A binder for this site on the DUF6509 family protein from Paenibacillus yanchengensis had two kinds of surface to match: a loop rich in nonpolar side chains, and neighbouring strands that mix charged and hydrophobic groups. Structures and outcomes here were computed, with each statement about binding resting on a prediction of the interface and none on measurement.

Target sequence: MFKIERSQIVKQHDPYKIIIGDRYECLLELSVEEDDDLYDEKGVMLRVIFAVEPEKSFIAKYEFLTASDNKFIALEMVEEEEAVVLDYCQQNCQ

Starting minibinder: QSESERLFEEIIRLLKEYRKKFSNEEFIFFLSILKKIAEFYDEEKRVLYAKRALKAVLKIIAAN

Structure prediction before any mutation:
């Protein structure tokens, strides 16, 4: 289980309104315990594409990345982690 | 080959064939938006958004 320390959130630019709703790239800095498979000594990031549509919002894509060199970490969120990230994005991407 | 994949290929072909009709910013945008459209899980959404992108691309070609 991880905790979200900080975030950088950038609203994606869509001047031709091709995709319905708004999309945000959320780069989340994570705190991870040393005994977790996700642990990395130099830090771990979670990159989230968060979608806000008129009647719902959801995580469209996510990937774990090493903070030092942005390398993909082939692990998945469990349900509880996904709920935390979803709630975080819903509160911060408005 | 899915319908969304055919549409992506057509859009890429038009972007390359009519490269001079697009600013650098427009060209980069349309390539980027195709990657974002491909991220949608639902083929129906991918087709919908690809058709909207194609319409926008064709409009720019016709205007310039």
């Amino acid at each position: 289980m991880f905790k979200i320390e900080r975030s950088q959130i950038v609203k994606q630019h869509d001047p031709y309104k091709i995709i319905i709703g708004d999309r945000y790239e959320c780069l989340l800095e994570l705190s991870v315990e040393e005994d977790d498979d996700l642990y990395d000594e130099k830090g771990v990031m979670l990159r989230v594409i968060f979608a806000v549509e008129p009647e719902k919002s959801f995580i469209a894509k996510y990937e774990f990345l090493t903070a030092s060199d942005n390398k993909f970490i082939a692990l998945e969120m469990v349900e509880e982690e996904e709920a935390v990230v979803l709630d975080y994005c819903q509160q911060n991407c408005q | 080959q899915s319908e969304s994949e055919r549409l992506f290929e057509e859009i890429i072909r038009l972007l390359k064939e009519y490269r001079k009709k697009f600013s650098n910013e427009e060209f980069i945008f349309f390539l980027s938006i195709l990657k974002k459209i491909a991220e949608f899980y639902d083929e129906e959404k991918r087709v919908l958004y690809a058709k909207r992108a194609l319409k926008a691309v064709l409009k720019i070609i016709a205007a310039n």

The binder's second and third helices met the target loop from Q12 to I20, with some contacts reaching the strands. Each candidate was built on the template, the best design so far, and compared with it.

The first candidate carried I33->V in helix 2, where the isoleucine packed against target I18 and I19. Given this swap, the model expected diminished binding. No reliable pose emerged; in this setting, losing a methyl group may have loosened the packing.

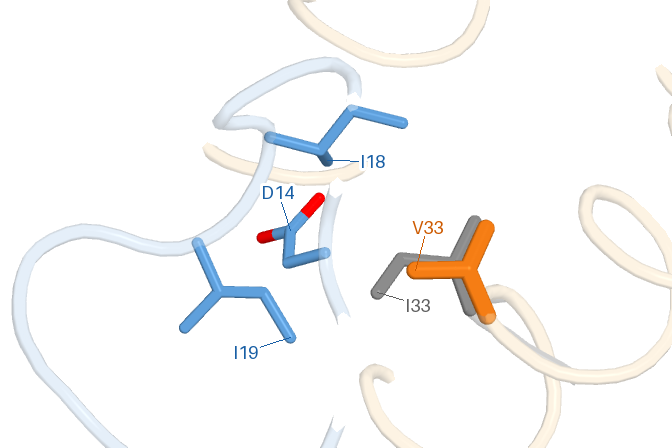
I33->V near target D14, I18 and I19, with the old side chain gray, the new one orange and target residues blue. The close-ups each come from a single predicted structure, whose polar contacts are dashed; the text goes by what most predictions agree on, which may be fewer bonds.

Next came I33->Y, K36->Y and A56->W. Binder I33 lay against target I18 and I19, K36 touched target Q12, and A56 in helix 3 had no steady partner. Judged against the template, the trio conferred poorer predicted binding. The complex could not be placed confidently. Crowding by the aromatic rings was plausible, though no single swap could be blamed.

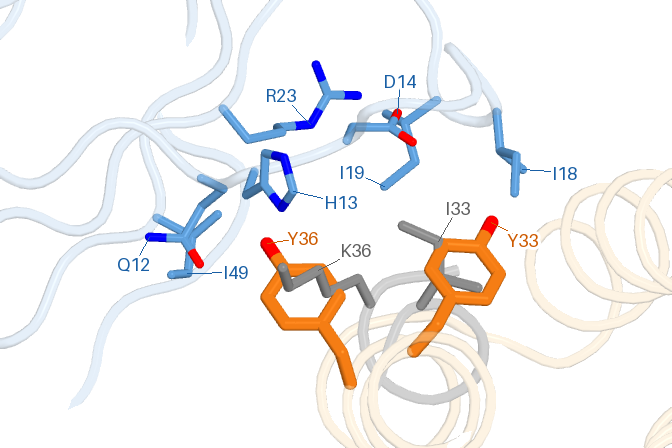
K36->Y and I33->Y near target Q12, I18, I19 and R23.

Y49->N replaced a helix 3 ring that covered target I18, I19 and I20. The expected effect on affinity was strongly detrimental. There was no trustworthy pose, but a small polar amide was probably a poor substitute for a broad ring over these isoleucines.

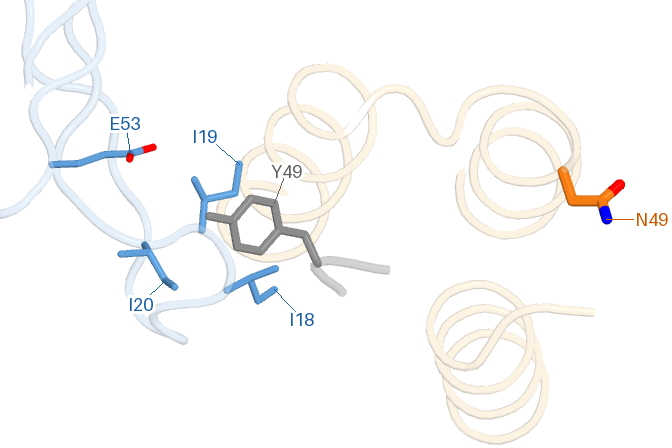
Y49->N with target I18, I19 and I20, the variant laid onto the earlier pose.

E26->L changed a helix 2 glutamate that hydrogen-bonded to target Y16. The swap left predicted binding about unchanged, and the template stayed. Leucine packed on Y16, perhaps making up for the lost hydrogen bond. Elsewhere, binder F30 left Y16, F40 moved from target I19 and R23 to I49 and K61, and binder Y41 gained a hydrogen bond to R23.

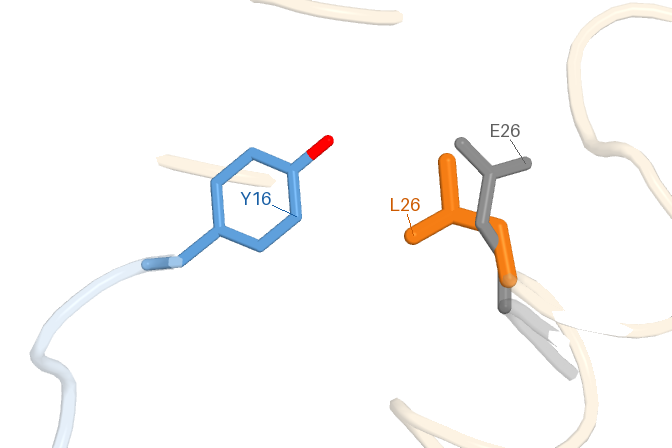
E26->L beside target Y16.

E26->S, F29->L and F30->R were combined in helix 2. All three original residues contacted target Y16; both phenylalanines also touched I18, and F29 reached D14 and P15. Against the template, the predicted advantage lay heavily with the template. No dependable pose was found. Stripping nonpolar cover from the loop while adding a charge may have hurt, but the effects could not be separated.

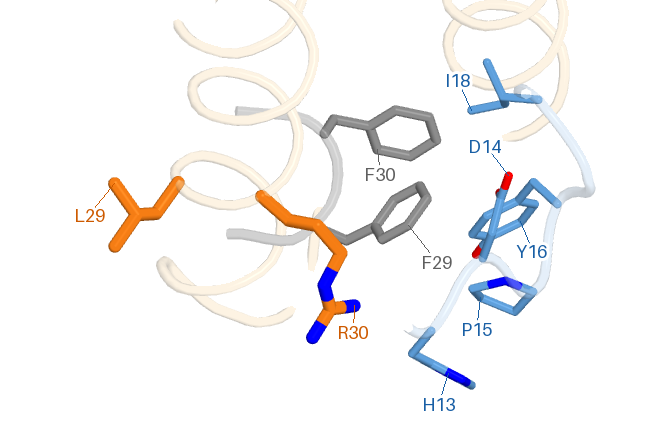
F29->L and F30->R along target H13 to Y16 and I18, the variant overlaid on the earlier pose.

E26->F put a ring in place of the glutamate hydrogen-bonded to target Y16. With this swap, the model expected weaker binding. The pose was uncertain. Since leucine had been tolerated, bulk or shape seemed a likelier problem than the missing charge.

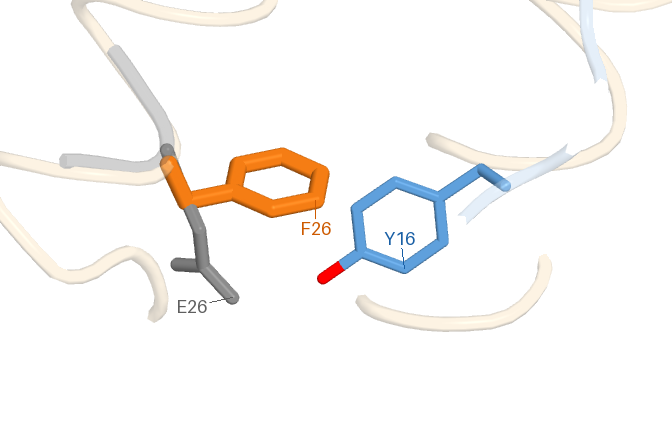
E26->F beside target Y16.

A53->W enlarged a helix 3 alanine that sat against target I18. Relative to the template, it conferred greatly diminished predicted binding. The model settled on no clear pose, and an indole probably could not fit where a methyl group had already reached the target.

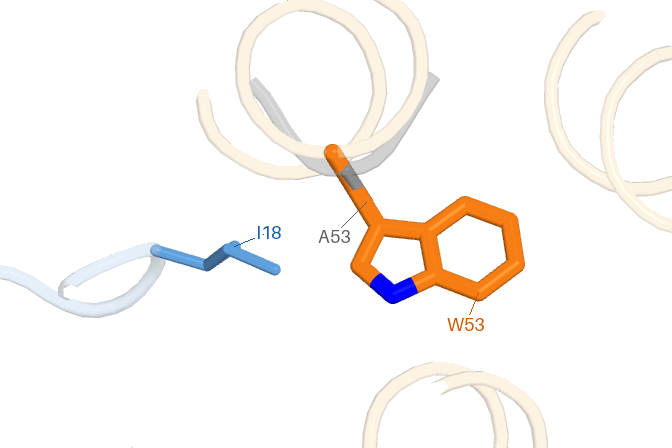
A53->W beside target I18.

E26->D shortened the acid that hydrogen-bonded to target Y16. The predicted effect on affinity was beneficial, and this candidate became the template. Aspartate kept the hydrogen bond and also packed on Y16, suggesting that the shorter chain allowed a closer fit. Binder F30 lost target I18, and K36 lost Q12. Binder F40 gained target I49 and K61, and Y41 bonded to R23, but those gains had also accompanied leucine and could not alone explain the result.

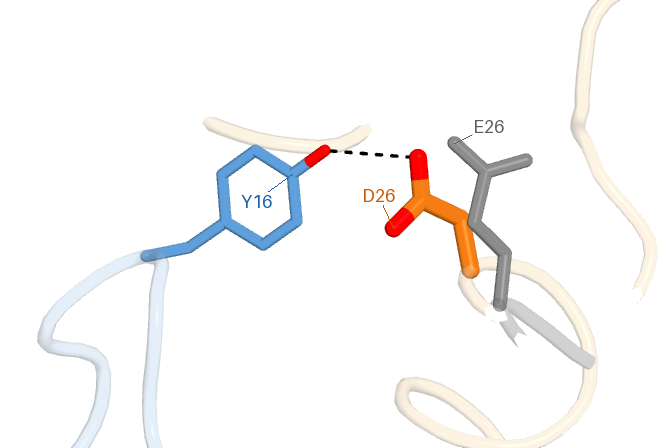
E26->D beside target Y16.

The next candidate combined R13->E, D26->E and A53->M. Binder R13, in helix 1, had no steady target contact, D26 bonded to and packed on target Y16, and A53 touched target I18. The set was predicted to weaken binding sharply, and yielded no credible pose. It undid the favorable aspartate and again enlarged position 53; either could have contributed, as could the charge reversal.

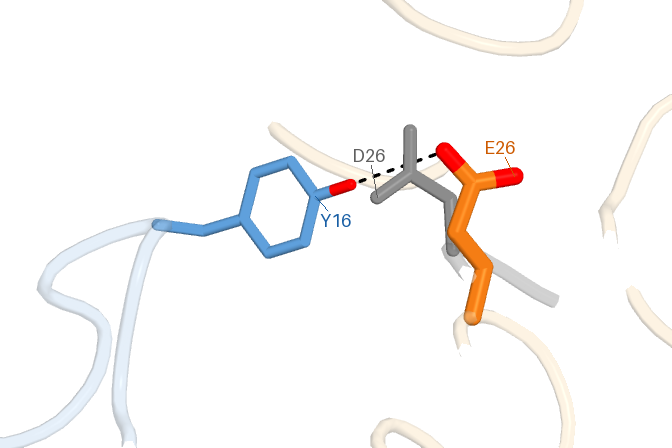
D26->E beside target Y16.

I33->V, E39->D and F40->D came together in helix 2. In the template, I33 packed on target I18 and I19, E39 formed a salt bridge with target K61, and F40 lay on target I49 and K61. The comparison gave a large predicted advantage to the candidate, which became the template. D40 formed salt bridges with target R47 and K61 while still packing on I49 and K61. D39 made a backbone hydrogen bond to K61, and V33 retained only I18. Binder K36 regained target Q12, while I37 lost its packing on I19 and Y49 on I20. Matching an acid to the basic strands was an attractive explanation, especially as I33->V alone had fared worse, but no candidate isolated it.

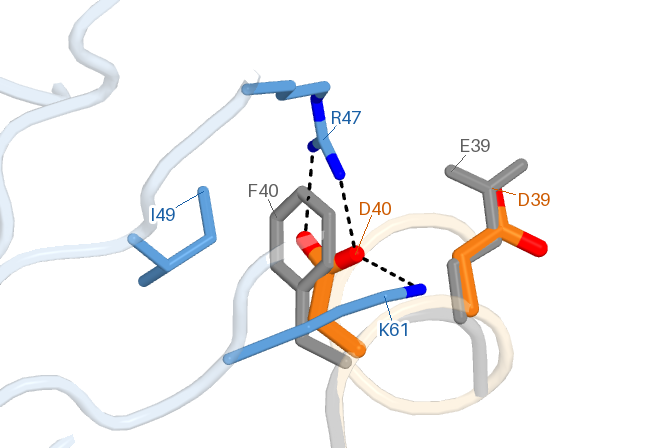
F40->D and E39->D with target R47, I49 and K61, the old binder laid onto the new pose.

D26->L, F29->M and V33->A altered the face of helix 2 along the loop. D26 engaged target Y16, F29 covered D14 to Y16 and I18, and V33 touched I18. Given these swaps, the model expected much weaker binding. No convincing pose remained, possibly because a hydrogen bond and some packing were removed together.

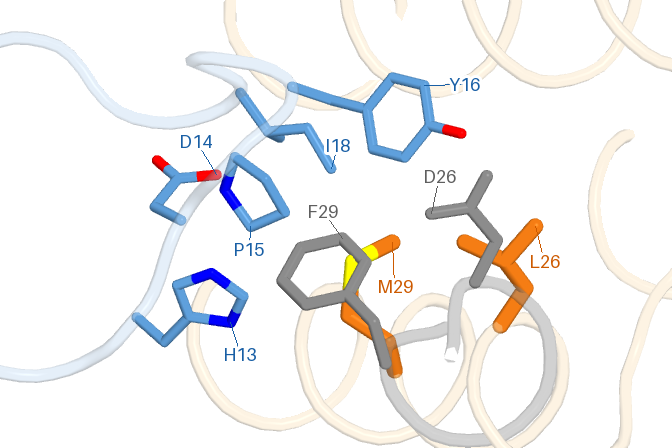
F29->M and D26->L along target H13 to Y16 and I18.

F30->I replaced a ring resting on target Y16. Judged against the template, it conferred reduced predicted binding. Isoleucine made no steady target contact, probably for lack of reach. Binder V33 gained target I19, but F29 lost I18, D40 lost its salt bridge to R47, and K36 moved from Q12 to the like-charged R23.

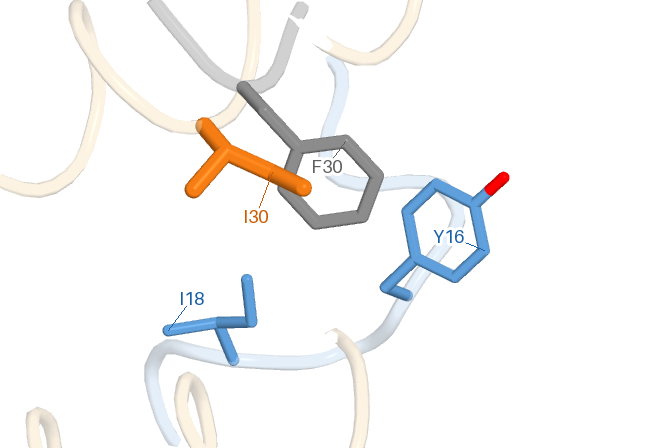
F30->I near target Y16 and I18.

K36->L, I37->D and R52->A spanned both contacting helices. K36 touched target Q12, and I37 grazed I18 and I19. R52 hydrogen-bonded to the backbone of target K17 and I18 and packed on I18 and I20. The expected effect on affinity was severely detrimental, with no assured pose. Alanine could not supply those hydrogen bonds, and an acid beside isoleucines was probably unwelcome, though neither was tested alone.

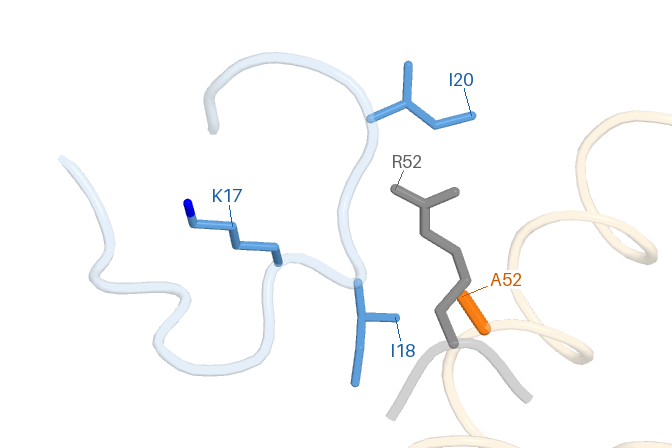
R52->A near target K17, I18 and I20.

F29->L, R52->F and A56->G followed. F29 covered target D14 to Y16 and I18, R52 held the loop backbone, and A56 only brushed target Y16 and I18. Together the swaps greatly weakened predicted binding. L29 kept P15 and Y16, F52 packed on I18 and I20 without the hydrogen bonds, and G56 had no steady contact. Binder F30 gained I18, and K36 lost Q12. The missing backbone bonds were a likely cost, and glycine may also have destabilized helix 3.

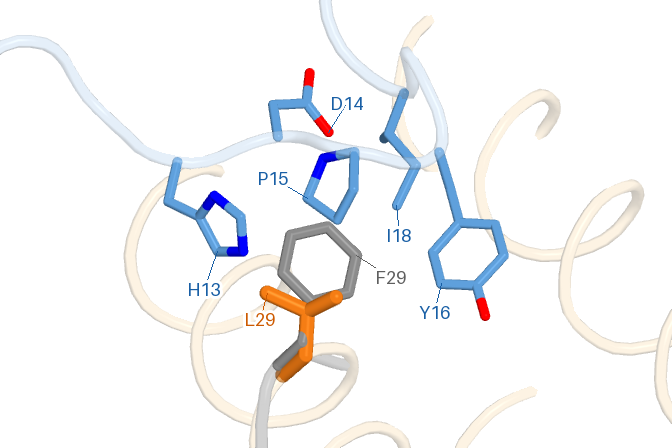
F29->L along target H13 to Y16 and I18.

Y41->W changed a binder loop residue that hydrogen-bonded to target R23. Between the two designs, the prediction favored the template by a wide margin. Tryptophan packed on target R23, F58 and A60, while binder I37 regained target I19 and Y49 regained I20. The hydrogen bond was gone, however, suggesting that extra packing could not replace the tyrosine hydroxyl.

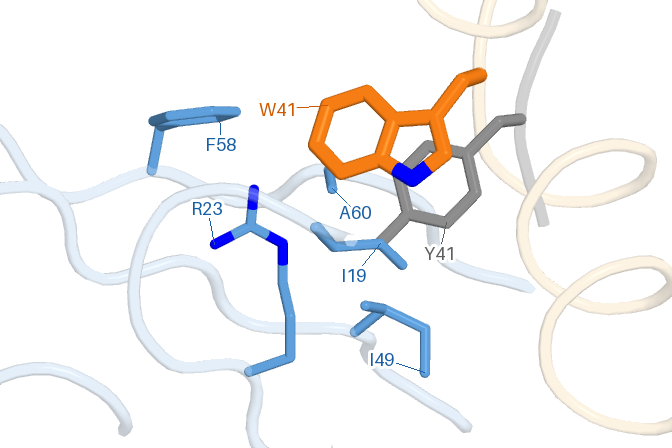
Y41->W among target R23, I49, F58 and A60.

F29->I replaced the helix 2 ring lying across target D14, P15, Y16 and I18. Given this swap, the model expected improved binding, and it was carried forward. Isoleucine packed on target H13 and P15, while binder F30 regained I18 and I37 regained I19. The compact, branched side chain may have let its neighbours settle against the loop.

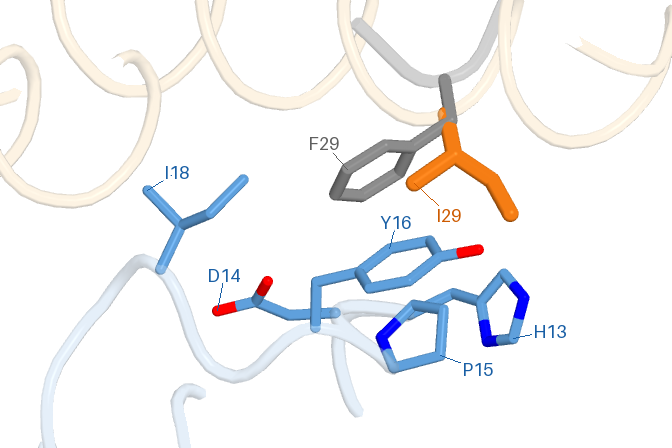
F29->I along target H13 to Y16 and I18.

That candidate was the best overall, with a confidently modelled interface and far better predicted binding than the start. It carried E26->D, F29->I, I33->V, E39->D and F40->D.

Final sequence: QSESERLFEEIIRLLKEYRKKFSNEDFIIFLSVLKKIADDYDEEKRVLYAKRALKAVLKIIAAN

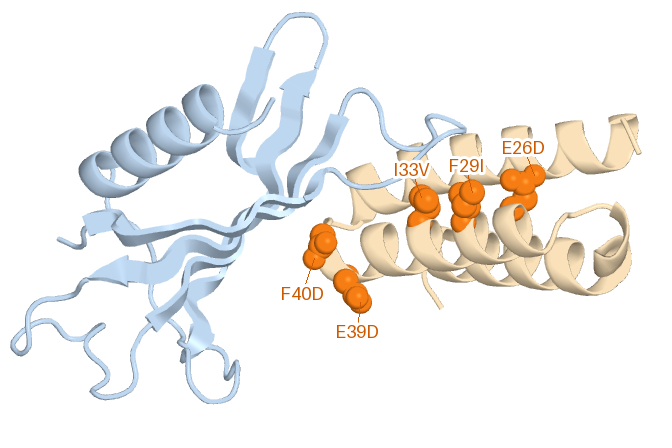
The final complex, with the target pale blue, the binder pale orange and side chains that differ from the start as orange spheres.

The predictions favored close-fitting nonpolar cover for the target loop. That meant isoleucine at binder position 29 against target H13 and P15, an aromatic F30 against Y16 and I18, a broad Y49 over I18 to I20, and a small A53 against I18. Binder V33, I37 and I60 completed this surface, although valine at 33 fared well only alongside the aspartates at 39 and 40.

They also favored well-placed polar partners: a short acid at binder position 26 for target Y16, and tyrosine at 41 for target R23. Acids at 39 and 40 facing the target's R47 and K61 patch, and arginine at 52 for the loop backbone, were supported only by combined swaps. The changes to avoid, by these predictions, were bulk at 53, phenylalanine at 26, smaller replacements for the rings at 30 and 49, and giving up the hydrogen bond at 41 for more packing.